# Designing a minibinder against a DUF7344 domain-containing protein from Halobacteria

Target sequence: MIPSSNSPSASPDVDDFSGEDVDTVMGLLADQRRRTLLRSLERADGTATLSEVAEAIATEARTPDPGAISDLAGVSSRDVREVRISLHHLHVPKLAAAGAIDYDSETETLTLRERGRTLLDRQEAVCGPLR

Starting binder: SPEEEKRKILEKLKKYIRDLIDEFEEALENEPISAAEVNRYLSNFEFNVQFFLNFIRKTLSGEELKKELKIIREFVKEFFELLKEYLERRSQ

In silico complex, binder last:
């Protein structure tokens, strides 16, 4: 080995790509609504209703980070309903099929699984902690 | 081979970014789009670009890295031209 060992070692957390299909992980985290869904579940100690998550997503879209386009309108019941429809038909099935969450259709309750927590860690490594 | 798997992953990650740009362009053309919807596209684009940058910085170096950086720079330019069009329409 010719190079010296003086270089700073990489953090163990920068090995986020080991043991996982990288493009599959990106596909799961590509949409803000899925990222917010996972974060909402974590903040709710792992369990929340579909309606609670839909409200969180709709509310977060109205208060964007610096550099985002200004929000022109407040949260409406139509906005929440649209988000809820997309969660029910697209985002929840996608995350559930991947093993990131469980969905109980009778109680409309979402539960965060261990893979979902791993995805959250990857999300935070990319963006830094959200608030 | 490890090099072919790396290339396949790179192409899939770039496809996610390309698809997002194309979806945003279509949304701008077909119906009035809300600021909240535009902010979602912006948030998604920023996340996908950062994910891609993290990947290539960890897996590539030298000329291979420079090549991918040029490609992502063109994606960023393209996305922001679409955003500029939205802002111009909105101000009219």
């Amino acid at each position: 080995m010719i190079p010296s060992s003086n270089s700073p070692s990489a953090s163990p957390d920068v090995d986020d790509f080991s043991g996982e299909d990288v493009d599959t992980v990106m596909g799961l985290l590509a949409d803000q609504r899925r990222r917010t869904l996972l974060r909402s579940l974590e903040r709710a100690d792992g369990t929340a209703t579909l309606s609670e998550v839909a409200e969180a997503i709709a509310t977060e879209a109205r208060t964007p980070d610096p550099g985002a386009i200004s929000d022109l309108a407040g949260v409406s019941s139509r906005d929440v309903r649209e988000v809820r429809i997309s969660l029910h038909h697209l985002h929840v099935p996608k995350l559930a099929a991947a093993g990131a969450i469980d969905y109980d259709s009778e109680t409309e309750t979402l539960t965060l699984r261990e893979r979902g927590r791993t995805l959250l860690d990857r999300q935070e490594a990319v963006c830094g902690p959200l608030r | 081979s490890p090099e072919e798997e790396k290339r396949k992953i790179l192409e899939k990650l770039k496809k996610y970014i390309r698809d997002l740009i194309d979806e945003f362009e279509e949304a701008l053309e077909n119906e009035p789009i809300s600021a909240a919807e535009v902010n979602r596209y912006l948030s998604n684009f920023e996340f996908n670009v950062q994910f891609f940058l993290n990947f290539i910085r960890k897996t590539l170096s030298g000329e291979e890295l420079k090549k991918e950086l040029k490609i992502i720079r063109e994606f960023v330019k393209e996305f922001f031209e679409l955003l500029k069009e939205y802002l111009e329409r909105r101000s009219q």

All structures and binding outcomes here come from computation, not from experiment.

## A36T, L42F, R90Q

Problem: How does the starting binder respond to A36T and L42F in helix 2, with R90Q in helix 3?

Solution: It is predicted to bind worse. Thr36 packs against target Ala61, which alanine only grazed, but positions 42 and 90 lose their faint contacts, and binder Leu13 loses target Asp23. The starting sequence remains the working design.

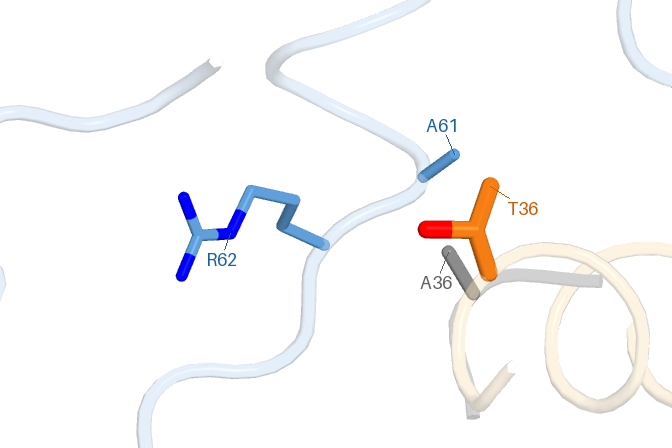
A36T near target Ala61 and Arg62, with the old side chain gray, the new one orange and target residues blue. Here and below, any dashes link polar atoms that lie close in one sampled model; the text goes by what most predictions agree on, which may be fewer bonds.

## L42M, L83Y, R90N

Problem: What about L42M, together with L83Y and R90N in helix 3?

Solution: Computed binding goes down, and the mutant is dropped. The original residues brushed the target between Gly67 and Leu72; their replacements make no lasting contact. Binder Leu13 again loses target Asp23. Such marginal contacts leave the cause unclear.

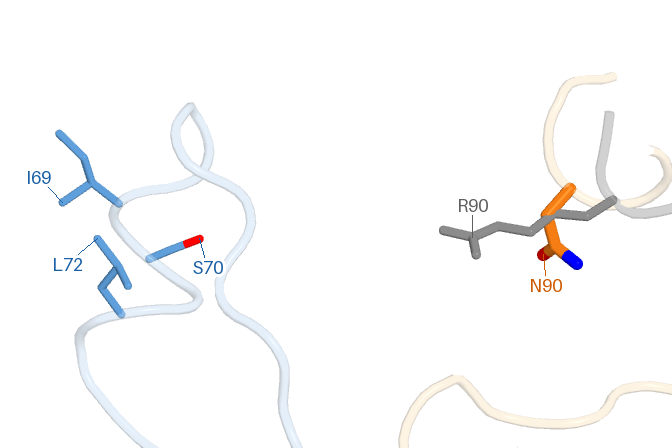
R90N with target Ile69, Ser70 and Leu72.

## F47L, N54V, L83E

Problem: Do F47L and N54V in helix 2, plus L83E, change predicted binding?

Solution: The mutant underperforms badly in silico and cannot be placed reliably on the target. Binder Phe47 had packed against target Leu29, Arg35, Gln123, Val126 and Cys127, whereas Asn54 and Leu83 hardly reached the surface. Losing the ring is the likeliest cause, though it is not isolated.

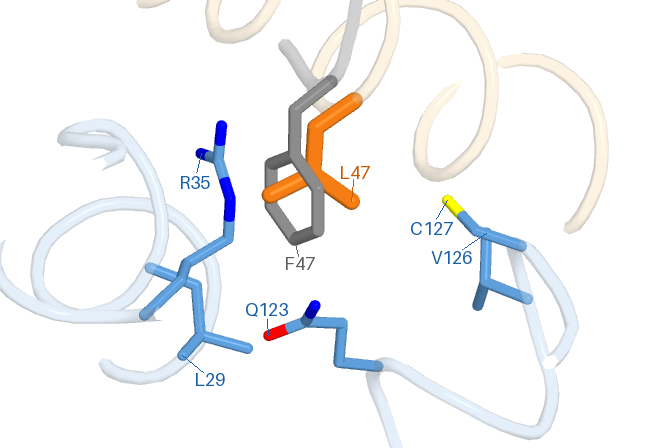
F47L with target Leu29, Arg35, Gln123, Val126 and Cys127.

## Y16L, F47L

Problem: What happens when Y16L in helix 1 accompanies F47L?

Solution: Predicted binding is far worse, with no dependable binding mode. Besides the Phe47 ring, the binder gives up Tyr16, which lay against target Met26 and Gly27. Leucine is hydrophobic too, but probably cannot cover the same surface as a broad, flat ring.

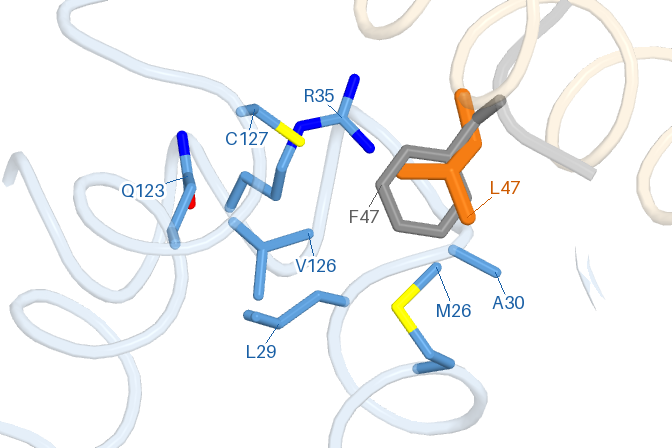
F47L with target Met26, Leu29, Ala30, Arg35, Gln123, Val126 and Cys127.

## F51A, N54V

Problem: How does helix 2 take F51A with N54V?

Solution: The pair is computed to be highly unfavorable, and the binder's position becomes uncertain. Its Phe51 had covered a hydrophobic patch of target Phe17, Val22, Val25, Met26 and Val126. Alanine's methyl group would leave much of that patch unfilled, which probably matters more than changing the peripheral Asn54.

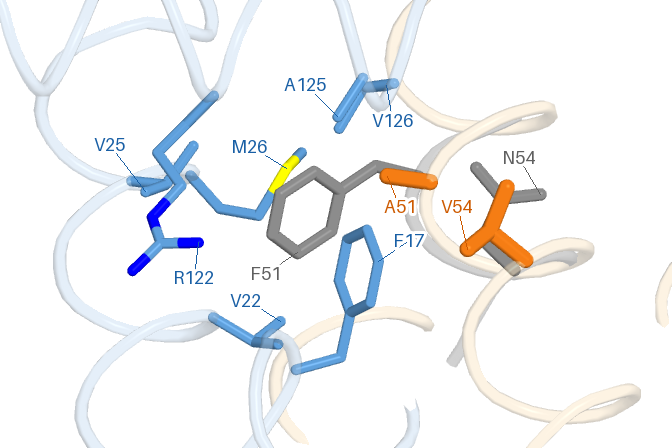
F51A and N54V with target residues including Phe17, Val22, Met26 and Val126.

## K6R, Q50R, N54I

Problem: What follows from K6R in helix 1, with Q50R and N54I in helix 2?

Solution: This mutant is predicted to bind better and becomes the working design. Ile54 packs on target Val126, which asparagine scarcely reached. Arg50 keeps glutamine's contact with that valine, and position 6 stays off the interface. Extra hydrophobic packing plausibly explains the gain, although the mutations were only tested together.

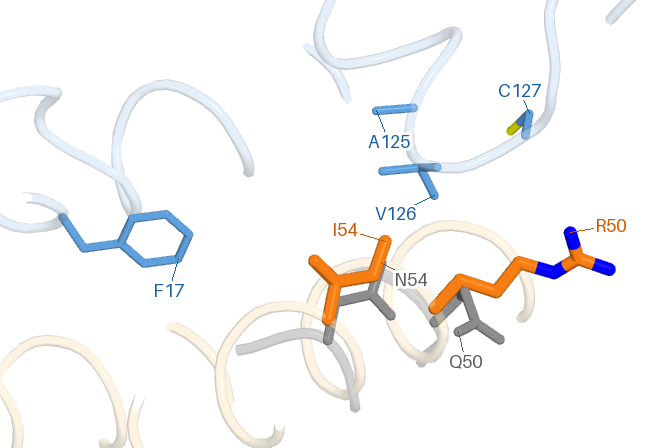
Q50R and N54I with target Phe17, Ala125, Val126 and Cys127.

## P2K, Y16F

Problem: Do P2K and Y16F, both in helix 1, make a difference?

Solution: Computed binding is essentially unchanged, so neither is kept. Position 2 lies clear of the target either way. Phe16 retains tyrosine's packing on target Met26 and Gly27 and adds Asp23, suggesting that the hydroxyl is dispensable.

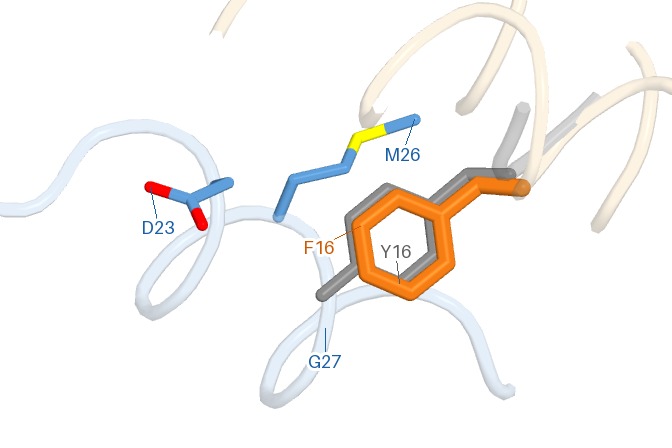
Y16F with target Asp23, Met26 and Gly27.

## R40K, F51L, I54E

Problem: How do R40K, F51L and I54E along helix 2 fare?

Solution: Computed binding falls sharply, and the binder shifts. Lys40 lacks arginine's salt bridge to target Asp31. Leu51 keeps target Val25 and Met26 but loses Val22 and Val126. Glu54 also leaves Val126, instead touching target Phe17 and pairing with Arg122. That new salt bridge apparently cannot offset the losses.

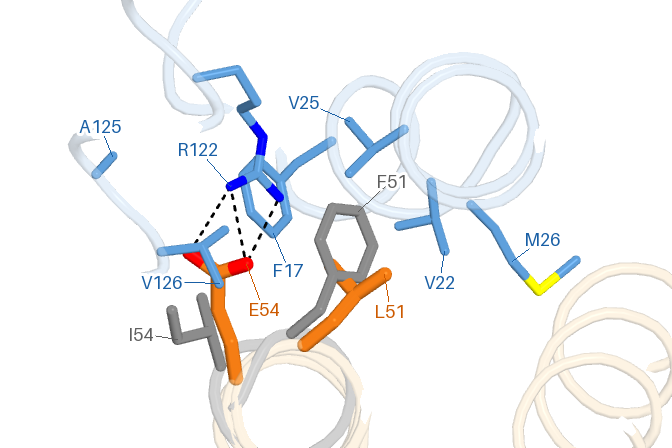
F51L and I54E with target residues including Phe17, Val22, Arg122 and Val126.

## A35N, F51G, K58L

Problem: What is the effect of A35N, F51G and K58L in helix 2?

Solution: The mutant is predicted to bind worse, in a different orientation. Gly51 has no side chain to hold the target's hydrophobic patch, and glycine also tends to destabilize helices. Asn35, previously an uninvolved alanine, now meets target Leu130, while position 58 has no lasting contact before or after.

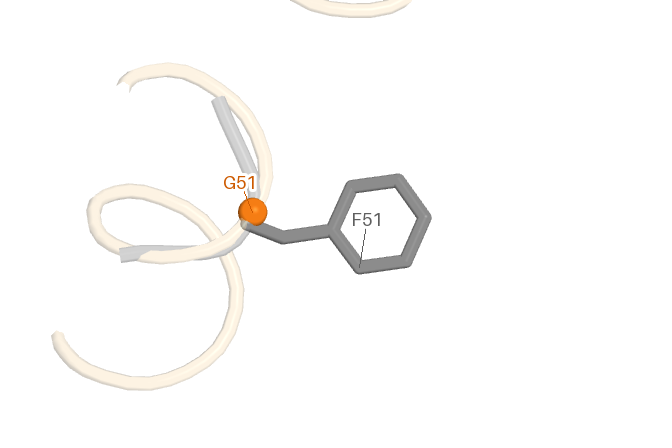
F51G, with the old binder overlaid on the new pose and no target residue near enough to draw.

## Y16F, I21F, F55Y

Problem: What if Y16F is combined with I21F in helix 1 and F55Y in helix 2?

Solution: The mutant outperforms the working design in silico and replaces it. Phe16 again adds target Asp23, Tyr55 preserves phenylalanine's packing on target Phe17 and Val22, and position 21 stays off the interface. Binder Ile17 now reaches target Met26, and binder Asn48 packs on target Ala30 and hydrogen-bonds to its backbone. Y16F made no difference alongside P2K, so the other mutations may contribute, perhaps by adjusting how the helices sit.

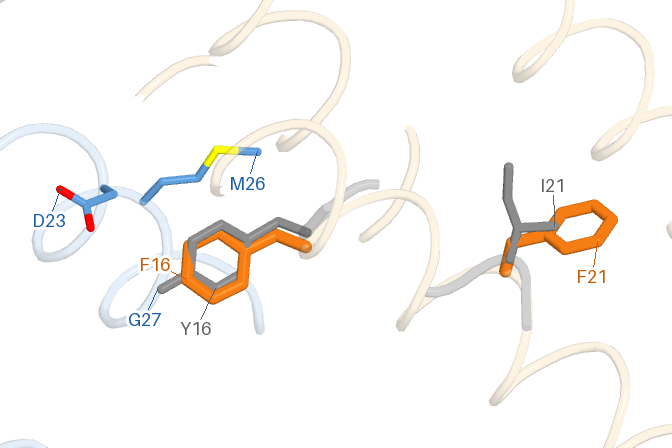
Y16F and I21F with target Asp23, Met26 and Gly27.

## F16W, N39D, R40M

Problem: How do F16W, and N39D and R40M in helix 2, affect the working design?

Solution: They are computed to be unfavorable. Trp16 touches the same residues as phenylalanine, and Asp39 gains a salt bridge to target Arg62, but Met40 cannot pair with target Asp31. Binder Leu13, Ile17 and Asn48 lose packing on target Asp23, Met26 and Ala30, respectively, possibly because the bulkier ring pushes its neighbors away.

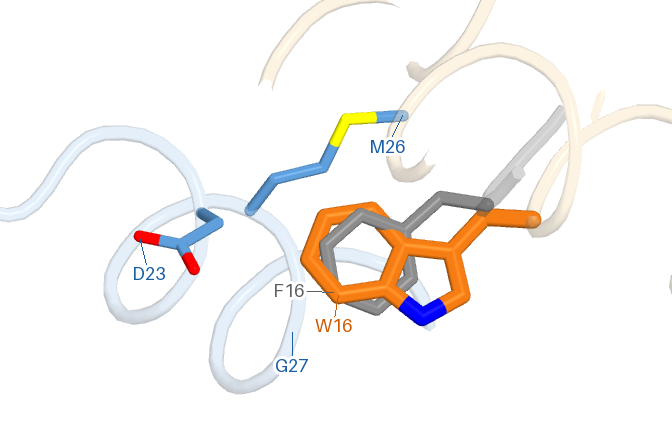
F16W with target Asp23, Met26 and Gly27.

## F47Y, Y55Q

Problem: What comes of pairing F47Y with Y55Q?

Solution: Predicted binding drops steeply, and no trustworthy complex emerges. Tyr47 would bring a hydroxyl into the largely nonpolar site around target Leu29, Val126 and Cys127. Gln55 removes the ring that lay on target Phe17 and Val22. Either could be responsible.

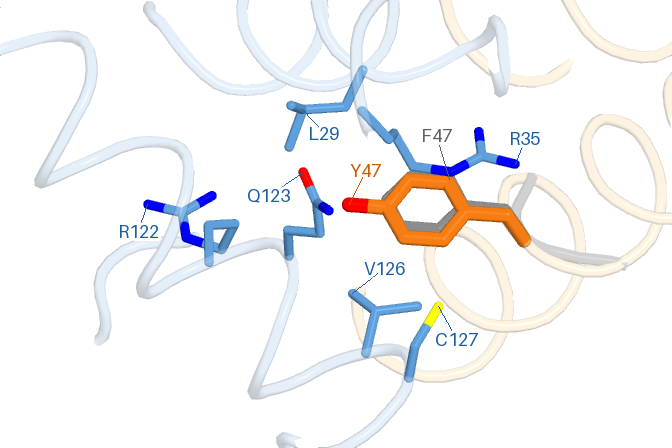
F47Y, overlaid on the earlier design's pose, with target residues including Leu29, Arg35, Val126 and Cys127.

## R40Q, S43Y, Y55T

Problem: Where do R40Q, S43Y and Y55T in helix 2 lead?

Solution: The mutant is predicted to bind much worse. Gln40 gives up the salt bridge to target Asp31. Tyr43 keeps its backbone hydrogen bond to target Arg35 but loses the one from serine's side chain. Thr55 leaves target Val22 and only skims Phe17. Polar and hydrophobic contacts both suffer, so the blame may be shared.

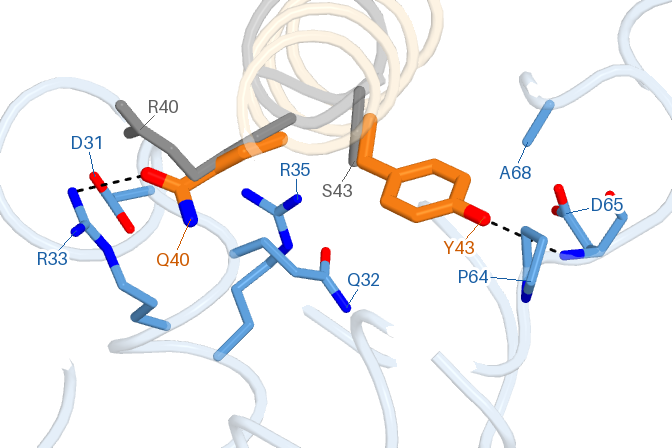
S43Y and R40Q with target residues including Asp31, Gln32, Arg33 and Arg35.

## R40Y, N44M

Problem: What do R40Y and N44M, a helical turn apart, do?

Solution: Computed binding goes down heavily. Asn44 had hydrogen-bonded to target Asp31, Arg35 and the Gln32 backbone; methionine cannot replace those bonds and simply packs on Ala30. Tyr40 touches target Asp31 without a salt bridge, and binder Ser43 loses its backbone bond to target Arg35. Binder Glu46 newly pairs with target Arg131, but this seems a poor exchange for the polar network.

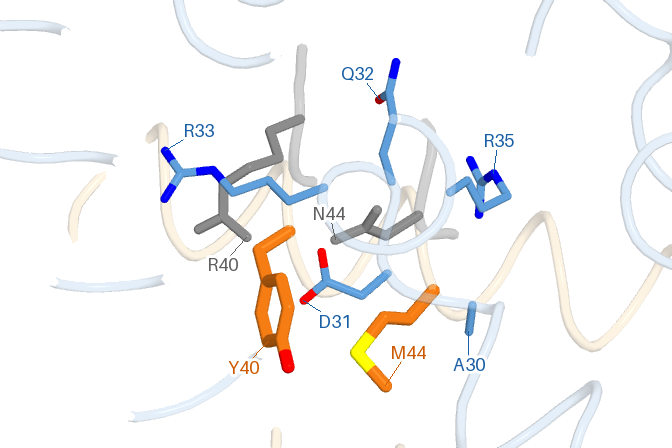
N44M and R40Y with target Ala30, Asp31, Gln32, Arg33 and Arg35.

## F47L, Y55L

Problem: How does the binder fare with F47L and Y55L?

Solution: It underperforms by a wide margin in silico, without settling into a credible pose. The rings that met target Leu29 and Cys127 at one site, and Phe17 and Val22 at the other, are gone. F47L has now had this outcome with different partners, which points toward position 47.

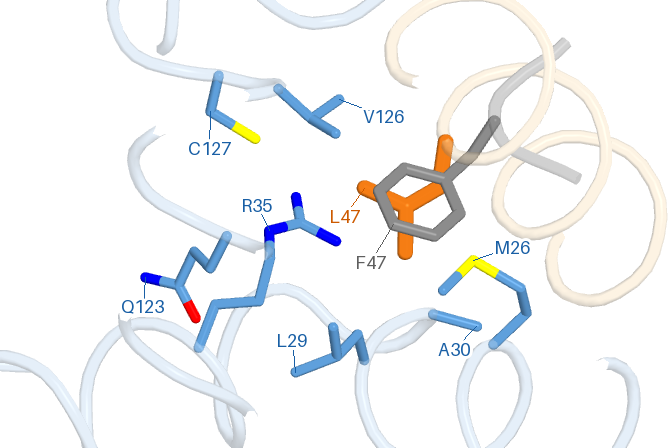
F47L with target Met26, Leu29, Ala30, Arg35, Gln123, Val126 and Cys127.

## P32I, R50N, F51A

Problem: What results from the loop mutation P32I, with R50N and F51A?

Solution: The combination is computed to be strongly unfavorable. Ala51 retains only target Met26 and Val126, the shorter Asn50 hardly reaches Val126, and position 32 stays out of contact. The binder shifts, and its Leu13 and Ile17 lose packing, suggesting that Phe51 also helps position helix 1.

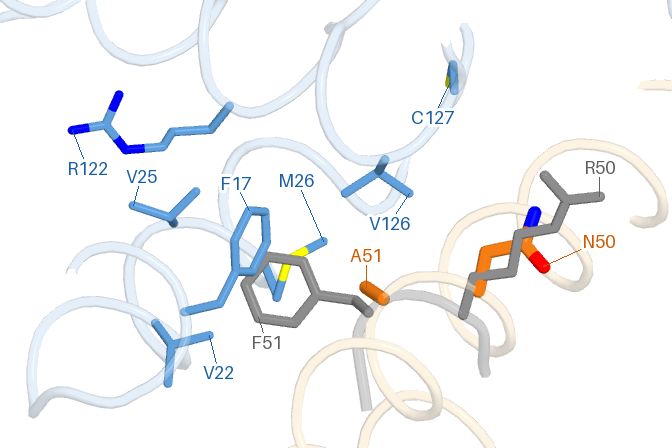
F51A and R50N with target residues including Phe17, Val22, Met26 and Val126.

## I9V, F47T

Problem: What happens with I9V in helix 1 and F47T?

Solution: Binding is predicted to be far worse. Val9 still packs on target Val22, as isoleucine did. Thr47 keeps target Arg35 and Cys127 but loses Leu29, Gln123 and Val126. Binder Phe51 trades target Val22 for Leu29, and binder Asn48 loses target Ala30. Threonine is probably too small and polar for this site.

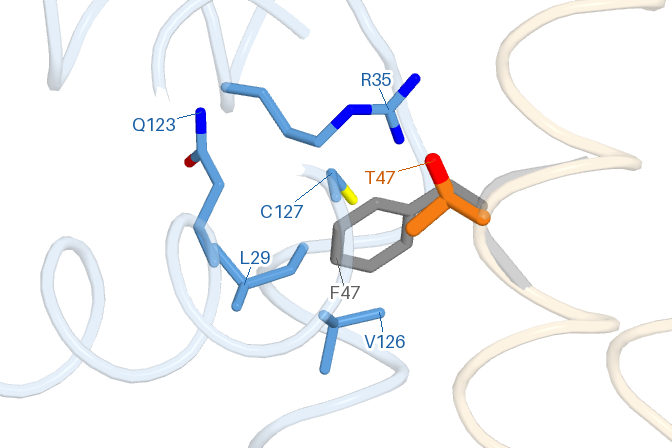
F47T with target Leu29, Arg35, Gln123, Val126 and Cys127.

## F51A, Y55F

Problem: What is the outcome of F51A with Y55F?

Solution: Computed binding plunges, and the binder moves. Ala51 again keeps only target Met26 and Val126, while Phe55 has no stable contact. Phenylalanine at 55 packed on target Phe17 and Val22 in earlier designs, so its detachment probably follows from F51A.

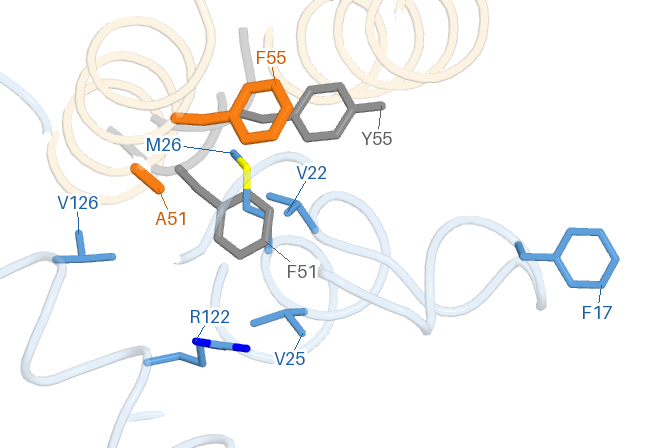
F51A and Y55F with target residues including Phe17, Val22, Met26 and Val126.

## R40E, R90K

Problem: What does the charge reversal R40E do, together with R90K?

Solution: Computed binding goes up, and this becomes the working design. Arg40 paired with target Asp31 but sat beside the like-charged Arg33. Glu40 instead forms a salt bridge with Arg33 and packs on target Ala61. Binder Ala36 also gains target Ala61, and binder Ser43 hydrogen-bonds to target Gln32, though binder Asn48 loses its bond to the target backbone. Position 90 stays off the interface, so replacing repulsion with attraction at 40 is the likely explanation.

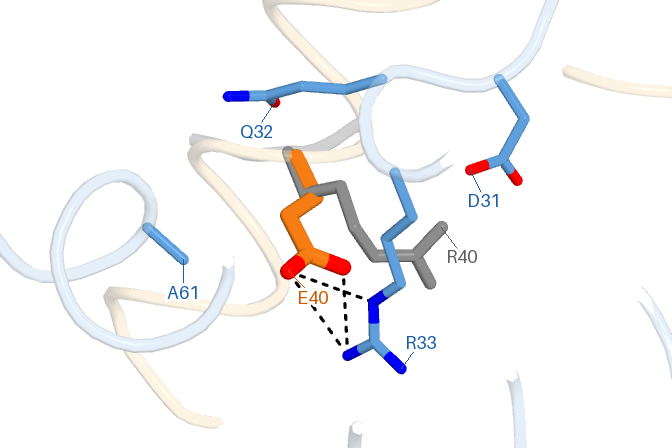
R40E with target Asp31, Gln32, Arg33 and Ala61.

## What this target wants from a binder

The best design carries K6R, Y16F, I21F, R40E, Q50R, N54I, F55Y and R90K, and is predicted to bind far better than the start, with a confidently modelled interface.

Final binder: SPEEERRKILEKLKKFIRDLFDEFEEALENEPISAAEVNEYLSNFEFNVRFFLIYIRKTLSGEELKKELKIIREFVKEFFELLKEYLERKSQ

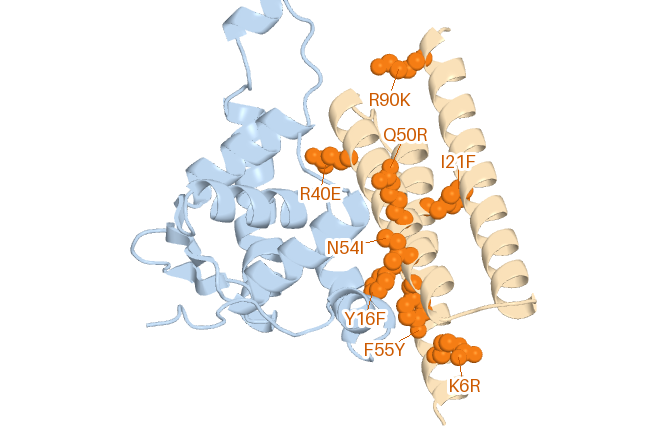
The final complex, with the target pale blue, the binder pale orange and side chains that differ from the start as orange spheres.

The predictions favor a hydrophobic core on helix 2. Binder Phe47 fills the site around target Leu29, Val126 and Cys127, and binder Phe51 covers target Phe17, Val22, Val25 and Met26. Isoleucine at 54, a ring at 55 and Arg50 extend this surface. On helix 1, Ile9, Leu13, Ile17 and a phenylalanine or tyrosine at 16 cover the target from Val22 to Gly27, while Lys12 pairs with target Asp23.

Beside that core, the predictions favor small hydrogen-bonding side chains, binder Ser43 and Asn44, against target Gln32 and Arg35, and glutamate at 40 facing target Arg33.

They disfavor replacing Phe47 or Phe51, removing the ring at 55, and putting bulky residues at 43 or 44. Mutants with an uncharged residue at 40 also fared worse, and added salt bridges did not rescue those that lost core packing or hydrogen bonds. Because mutations always came in groups, these preferences remain inferences.